Fitting a helical minibinder to a bacterial glyoxalase

This site on a bacterial glyoxalase poses a mixed chemical problem. Its strands and loops put greasy side chains, which favor burial, beside histidines and charged groups, which need polar partners once water is displaced. A 94-residue helical minibinder has to accommodate both.

Target sequence: MEELHHIALPVNDIGKAVNWYEKNFDVSKVYEDESWALLAFENISLALVLPGQHPAHIAVKRENAEKHGKLTKHRDGSSSVYVTDPWGNAVEYLKSVP

Starting binder: SKNMKKMKELKEKAKELFKEMAELHKKETGDSSELDKIIKELDSVSVENLTSKELAEFFTKMVKAAGYSFGEPHYRAEIFVKILRAYRRLEKAQ

This is the structural model for those sequences.
């Protein structure tokens, strides 16, 4: 069974969006700055991102993520690749730290 | 108490994660002093005085000090979120 890592939603103001989500849902704010935030739900994390910097997407954990394209290496040692589903939605295949 | 003992264990797990972040940052840049200060600050706060919200603020400080943009702390964020969920559950049970 596949594991979702996170969902990312674009918002035009990170601070206002964090306030709205915290007011409307019982979540934990994990991280916030002016360019992105991370909120912890019970079973998944929600990332809030700026629309010009990142698309709305789901992230799926995948050991063989390189099968889907050239990996972008992240500073924590993880890597990922974005694909587009047939309906235009972004999917990130996230390869964990070795 | 049982809950306080478990909360201490979770704080220690968060400190170990932060130490790993500082070690990686030192390997990348040659200097982890800002991250080391944040870890010392967390160490100085007993769990009796450490809310889950405040614990998460320490993670925010670590990520900002490391200069991570979105997507860069995925692995560390995953580990921290598991710690935070457990800590918050114990906090609420008090």
């Amino acid at each position: 069974m596949e594991e979702l890592h996170h969902i990312a939603l674009p918002v035009n103001d990170i601070g206002k969006a964090v306030n709205w989500y915290e007011k409307n849902f019982d979540v934990s704010k994990v991280y916030e700055d002016e360019s992105w935030a991370l909120l912890a739900f019970e079973n998944i994390s929600l990332a809030l991102v700026l629309p010009g910097q990142h698309p709305a997407h789901i992230a799926v954990k995948r050991e063989n993520a390189e099968k889907h394209g050239k990996l972008t290496k992240h500073r924590d040692g993880s890597s990922s690749v974005y694909v587009t589903d047939p309906w235009g939605n972004a999917v990130e295949y996230l390869k964990s730290v070795p | 108490s049982k809950n306080m003992k478990k909360m201490k264990e979770l704080k220690e797990k968060a400190k170990e994660l932060f130490k790993e972040m500082a070690e990686l940052h030192k390997k990348e840049t040659g200097d982890s002093s800002e991250l080391d200060k944040i870890i010392k600050e967390l160490d100085s706060v007993s769990v009796e005085n450490l809310t889950s919200k405040e614990l998460a603020e320490f993670f925010t400080k670590m990520v900002k000090a490391a200069g991570y943009s979105f997507g860069e702390p995925h692995y560390r964020a995953e580990i921290f979120v598991k710690i935070l969920r457990a800590y918050r559950r114990l906090e609420k049970a008090q």

All structures here are modeled, so every effect on binding is a prediction, not a measurement. Each round mutates the current lead, the best binder so far. Target residues are labeled as such; all others are the binder's.

Round 1. Glu72Tyr replaces a salt bridge partner of target Arg75, and Phe80Met a ring resting on target Val30. Predicted affinity falls. Both new side chains only graze the target, so the lost charge pair and looser packing are plausible causes.

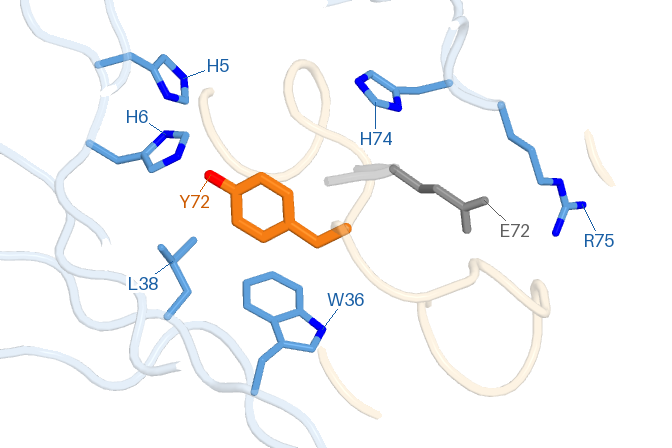
Glu72Tyr near target Trp36 and Arg75, with the old side chain gray, the new one orange and target residues blue. Dashes in these pictures mark polar contacts in a single prediction; the text counts only contacts that most of the models share.

Round 2. Phe59Met and Tyr75Met replace rings lying against target Val30 and Val97, respectively. The pair is computed to be unfavorable. Met75 finds target Asp76 and Ser96, but Met59 scarcely reaches the valine, which may need a bulkier cover.

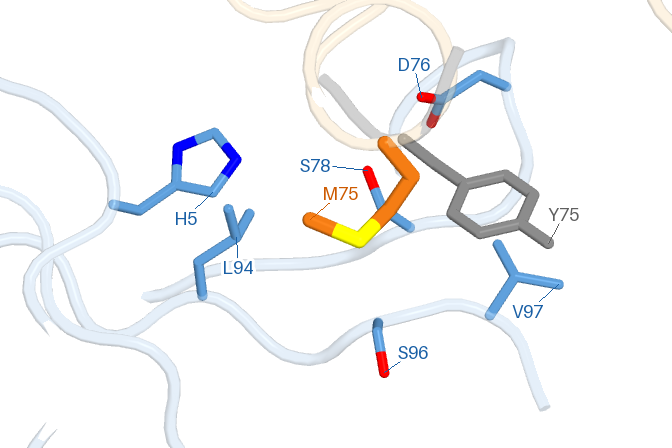
Tyr75Met with target Asp76, Ser96 and Val97.

Round 3. Lys64Asn alters a contact with target Tyr31 and Asp33, while Gly67Phe changes a loop residue whose backbone hydrogen-bonds to target Arg75. Predicted affinity falls sharply. No reliable pose emerges to explain this, though the loop may need glycine's small size and flexibility.

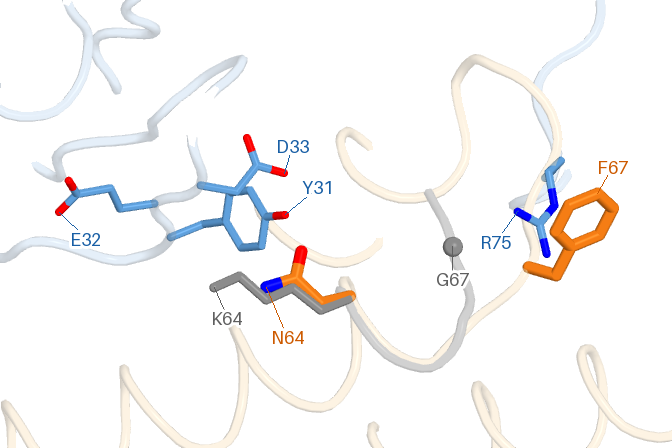
Lys64Asn and Gly67Phe laid onto the current lead's pose, with target Tyr31, Asp33 and Arg75.

Round 4. Lys64His revisits that lysine, and Phe70Tyr adds a hydroxyl to a ring nestled among target Trp36, Ala47, Val49, His54 and His57. Predicted binding is reduced. His64 gains a hydrogen bond to target Tyr31, but Tyr70 loses target Ala47, suggesting the pocket accommodates the hydroxyl poorly.

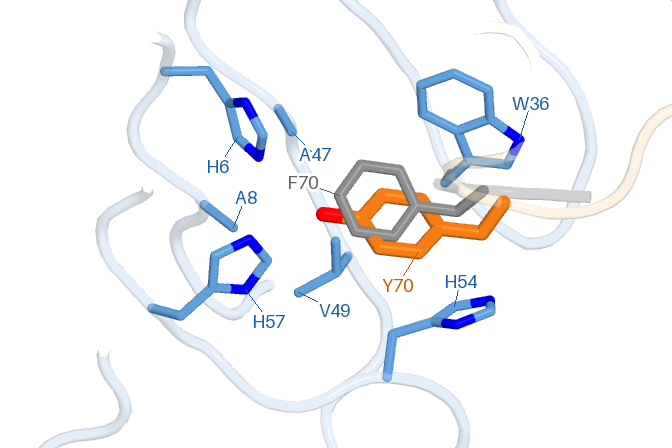
Phe70Tyr among target Trp36, Ala47, Val49 and His54.

Round 5. Pro73Ser changes a neighbor of target Trp36, and Arg76Ala trims a residue that only brushes target Asp76. Predicted binding is essentially unchanged, and the current lead stays. Both contacts persist, so neither original side chain seems essential.

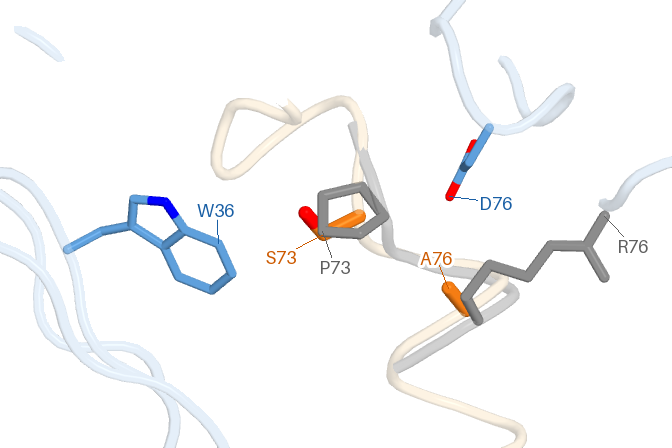
Pro73Ser and Arg76Ala with target Trp36 and Asp76.

Round 6. Lys64His, at the contact with target Tyr31 and Asp33, now accompanies Ser69Leu, where serine skims target Trp36. Predicted affinity decreases. His64 retains only a faint contact and Leu69 adds none, perhaps leaving the lysine's lost packing uncompensated.

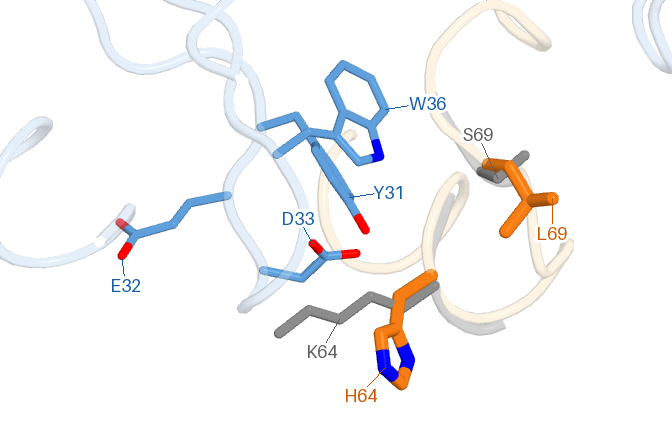
Lys64His and Ser69Leu with target Tyr31, Asp33 and Trp36.

Round 7. Pro73Leu changes the residue against target Trp36, and His74Tyr the one against target His5 and Leu94. Predicted affinity rises, and both mutations join the current lead. Leu73 keeps its contact, while Tyr74 additionally reaches target His6 and His74 and hydrogen-bonds to target Glu92. The longer, hydroxyl-tipped side chain probably suits this polar recess.

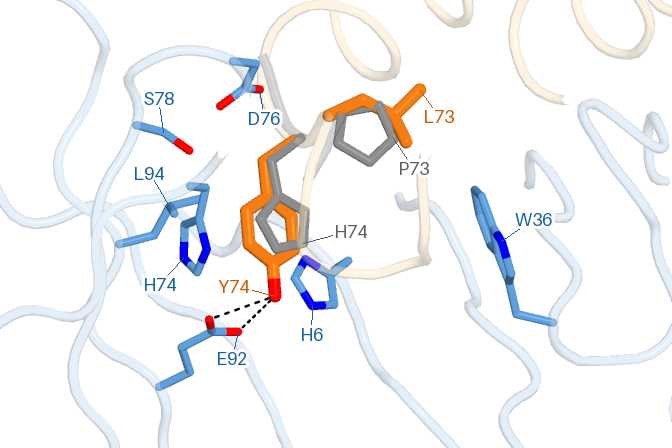
His74Tyr and Pro73Leu with target His6, Trp36 and Glu92.

Round 8. Thr60Val removes a hydroxyl from a residue hydrogen-bonded to the backbone of target Val30, and Leu84His replaces a leucine touching that same valine. The combination is expected to reduce affinity. Val60 loses the bond and His84 sets a polar ring against a nonpolar side chain; either could be costly.

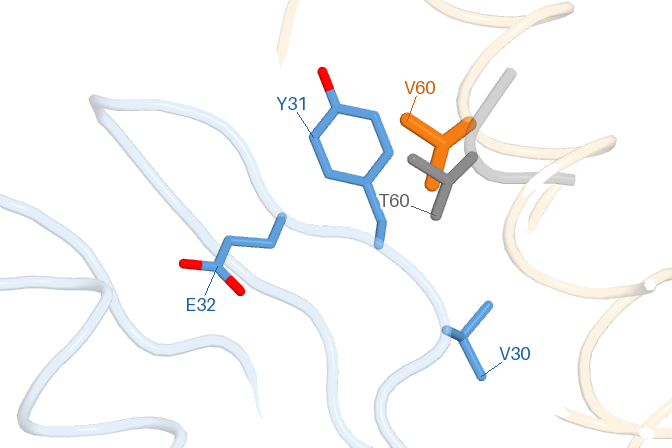
Thr60Val beside target Val30, Tyr31 and Glu32.

Round 9. Tyr75Lys and Arg76Phe change two residues hydrogen-bonded to target Asp76, with the tyrosine also touching target Val97. Predicted affinity increases greatly, making this the current lead. Both new residues lie against the aspartate and bond to it through their backbones, while Glu78 and Ile79 meet target Pro98. A closer fit is the likely benefit, since Lys75 forms no salt bridge.

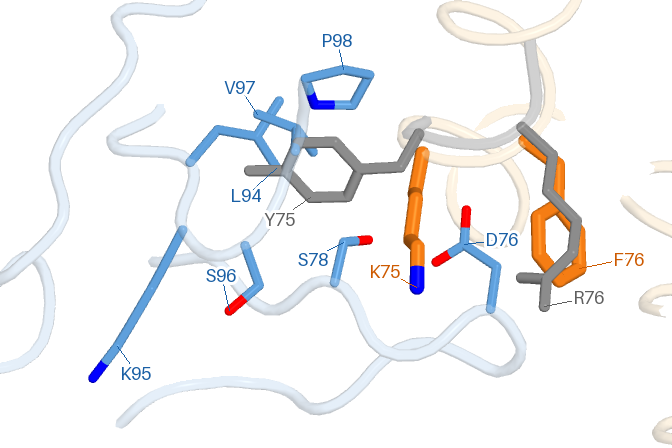
Tyr75Lys and Arg76Phe with target Asp76, Val97 and Pro98.

Round 10. Leu24Tyr enlarges a residue at the fringe of target Arg75 and Asp76, and Arg89Glu reverses a charge paired with target Glu42. Predicted binding is reduced. Tyr24 makes firmer contact, but Glu89 has no stable partner, as might be expected of an acid near another acid.

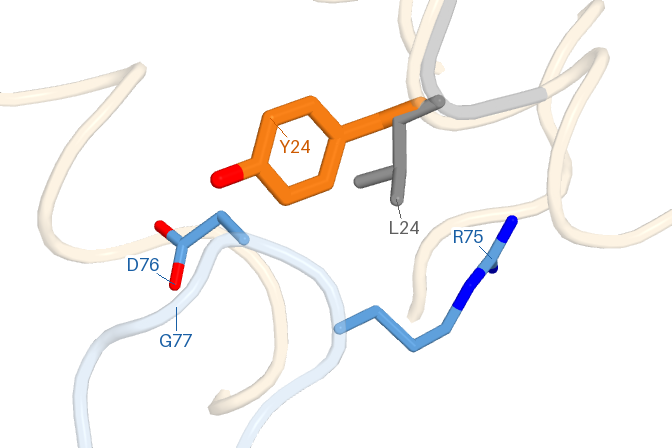
Leu24Tyr beside target Arg75 and Asp76.

Round 11. Arg88Pro and Lys92Gly replace two salt bridge partners of target Asp26; the arginine also hydrogen-bonds to target Val27 and Ser28. Predicted affinity falls. Neither replacement holds on to the target, and both proline and glycine may also weaken the helix.

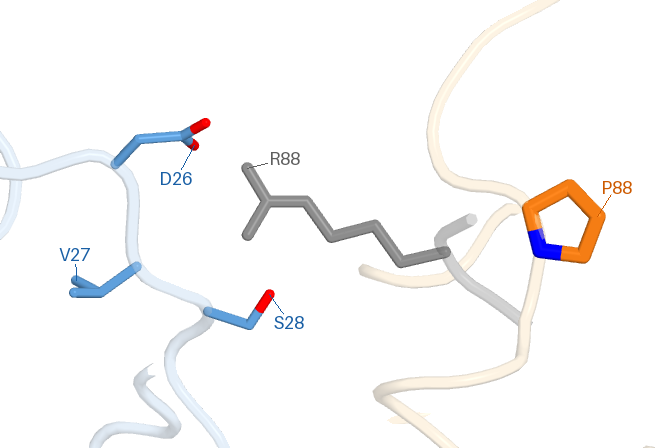
Arg88Pro with target Asp26, Val27 and Ser28.

Round 12. Ala66Gly and Lys75Tyr alter residues whose backbones bond to target Arg75 and Asp76, respectively. The result is computed to be unfavorable. Both bonds survive and Tyr75 touches target Pro98, which Lys82 lets go. The contacts offer no clear explanation.

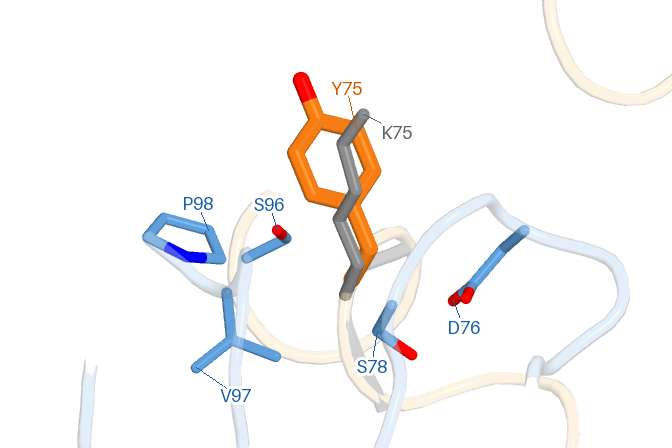
Lys75Tyr with target Asp76 and Pro98.

Round 13. Thr60Trp enlarges the residue contacting target Val30 and Tyr31, while Leu73Ser shrinks the one on target Trp36. Predicted affinity holds about level, and neither is kept. Trp60 hydrogen-bonds to the backbone of target Glu32, but Ser73 makes only light contact, so gain and loss may cancel.

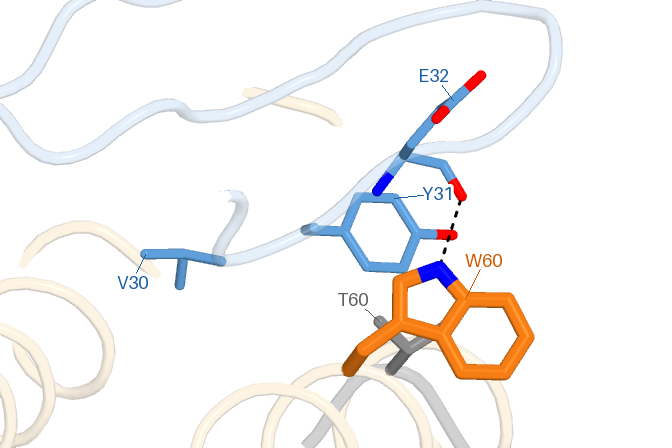
Thr60Trp beside target Val30, Tyr31 and Glu32.

Round 14. Tyr74Phe removes the hydroxyl now bonded to target His54 and Glu92, and Glu78Asp shortens a residue contacting target His5, Ser45 and Pro98. Predicted affinity decreases. Phe74 loses both side-chain bonds, while Asp78 bonds to target His5 instead of the serine. This fits a useful role for the hydroxyl without isolating it.

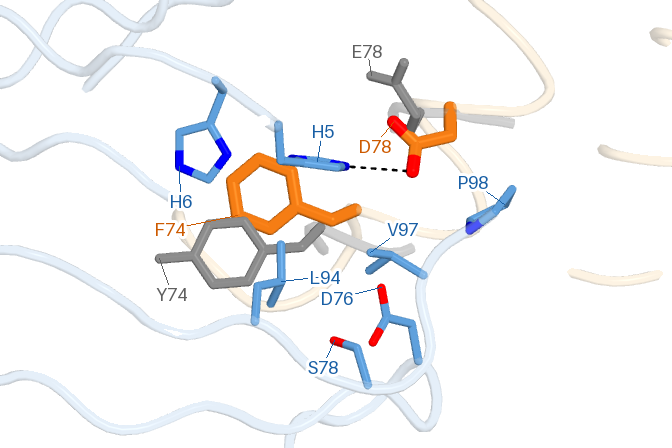
Tyr74Phe and Glu78Asp with target His5, His6, Leu94 and Pro98.

Round 15. Thr60Gln lengthens the residue bonded to the backbone of target Val30, and Ser69Asp puts a charge where serine skims target Trp36. Predicted binding is improved, and both mutations are carried forward. Gln60 hydrogen-bonds to the backbone of target Glu32, and Asp69 to target His54. Trp60 made a similar bond without a net gain, so Asp69 may contribute, though neither is tested alone.

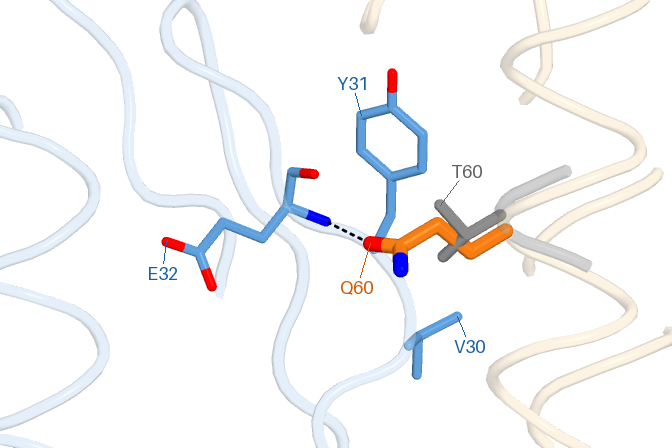
Thr60Gln beside target Val30, Tyr31 and Glu32.

Round 16. Phe59Ser removes a ring from target Val30, and Lys75Asn changes a residue lying against target Asp76. Predicted affinity falls steeply. Asn75 adds contacts with target Ser78, Ser96 and Val97, but Ser59 hardly meets target Val30, and Glu78 and Ile79 leave target Pro98. Lost nonpolar packing probably outweighs the additions.

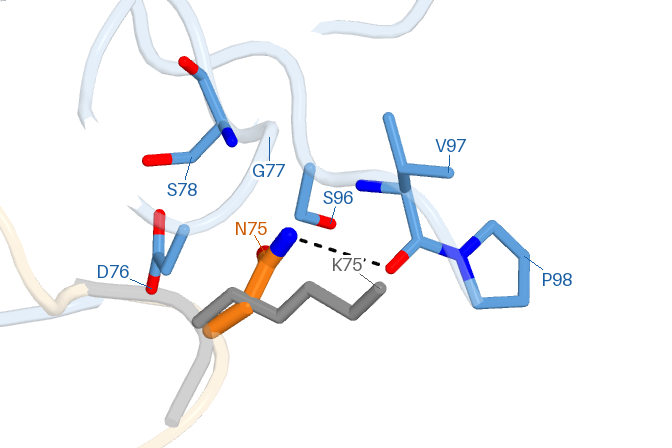
Lys75Asn with target Asp76, Ser78, Ser96 and Val97.

Round 17. Glu72Ala removes an acid paired with target Arg75, while Lys82Tyr replaces a lysine touching target Pro98 near the like charge of target Lys61. Together they are expected to reduce affinity. Tyr82 hydrogen-bonds to the target lysine and Ala72 keeps its backbone bond to target Asp76, leaving the missing salt bridge as the likeliest cause.

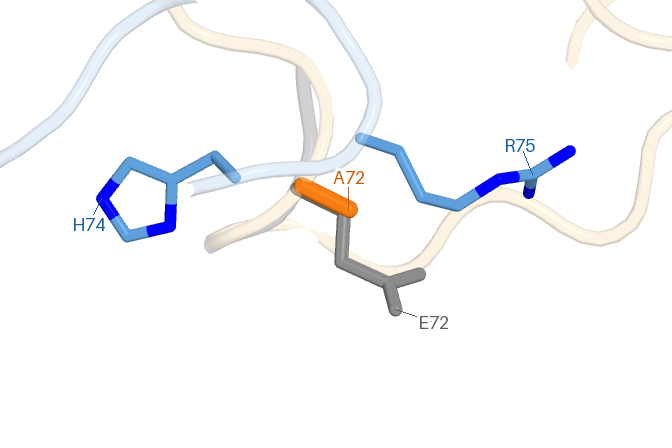
Glu72Ala with target His74 and Arg75.

The best design is the one from round 15, with predicted affinity far above the starting binder's. It carries Thr60Gln, Ser69Asp, Pro73Leu, His74Tyr, Tyr75Lys and Arg76Phe.

Final binder: SKNMKKMKELKEKAKELFKEMAELHKKETGDSSELDKIIKELDSVSVENLTSKELAEFFQKMVKAAGYDFGELYKFAEIFVKILRAYRRLEKAQ

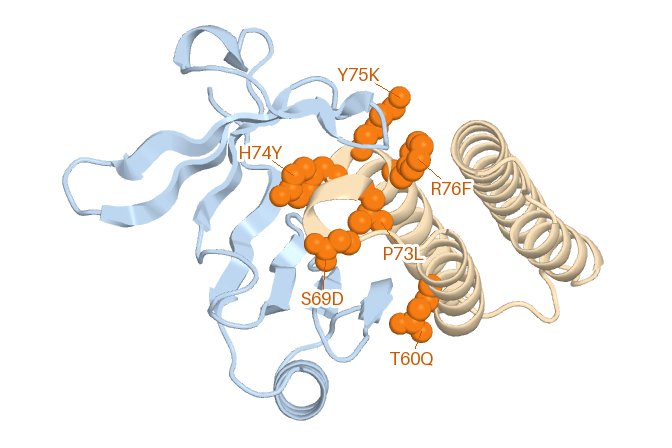
The final complex, with the target pale blue, the binder pale orange and the mutated side chains as orange spheres.

Because mutations come in pairs, preferences at single positions are inferences. The predictions favor an interface centered on the binder's fourth helix, with Phe70 in the pocket beside target Trp36, Tyr74 offering its hydroxyl to target Glu92, and Lys75 and Phe76 against target Asp76. They also favor nonpolar cover for target Val30 from Phe59 and Phe80, and hydrogen-bonding side chains at 60 and 69. Position 73 appears more tolerant.

Among charges, the predictions favor Glu72 opposite target Arg75, Arg88 and Lys92 opposite target Asp26, and Arg89 opposite target Glu42. They argue against breaking these pairs, shrinking Phe59, replacing Lys64 with histidine or asparagine, or crowding the loop at Gly67.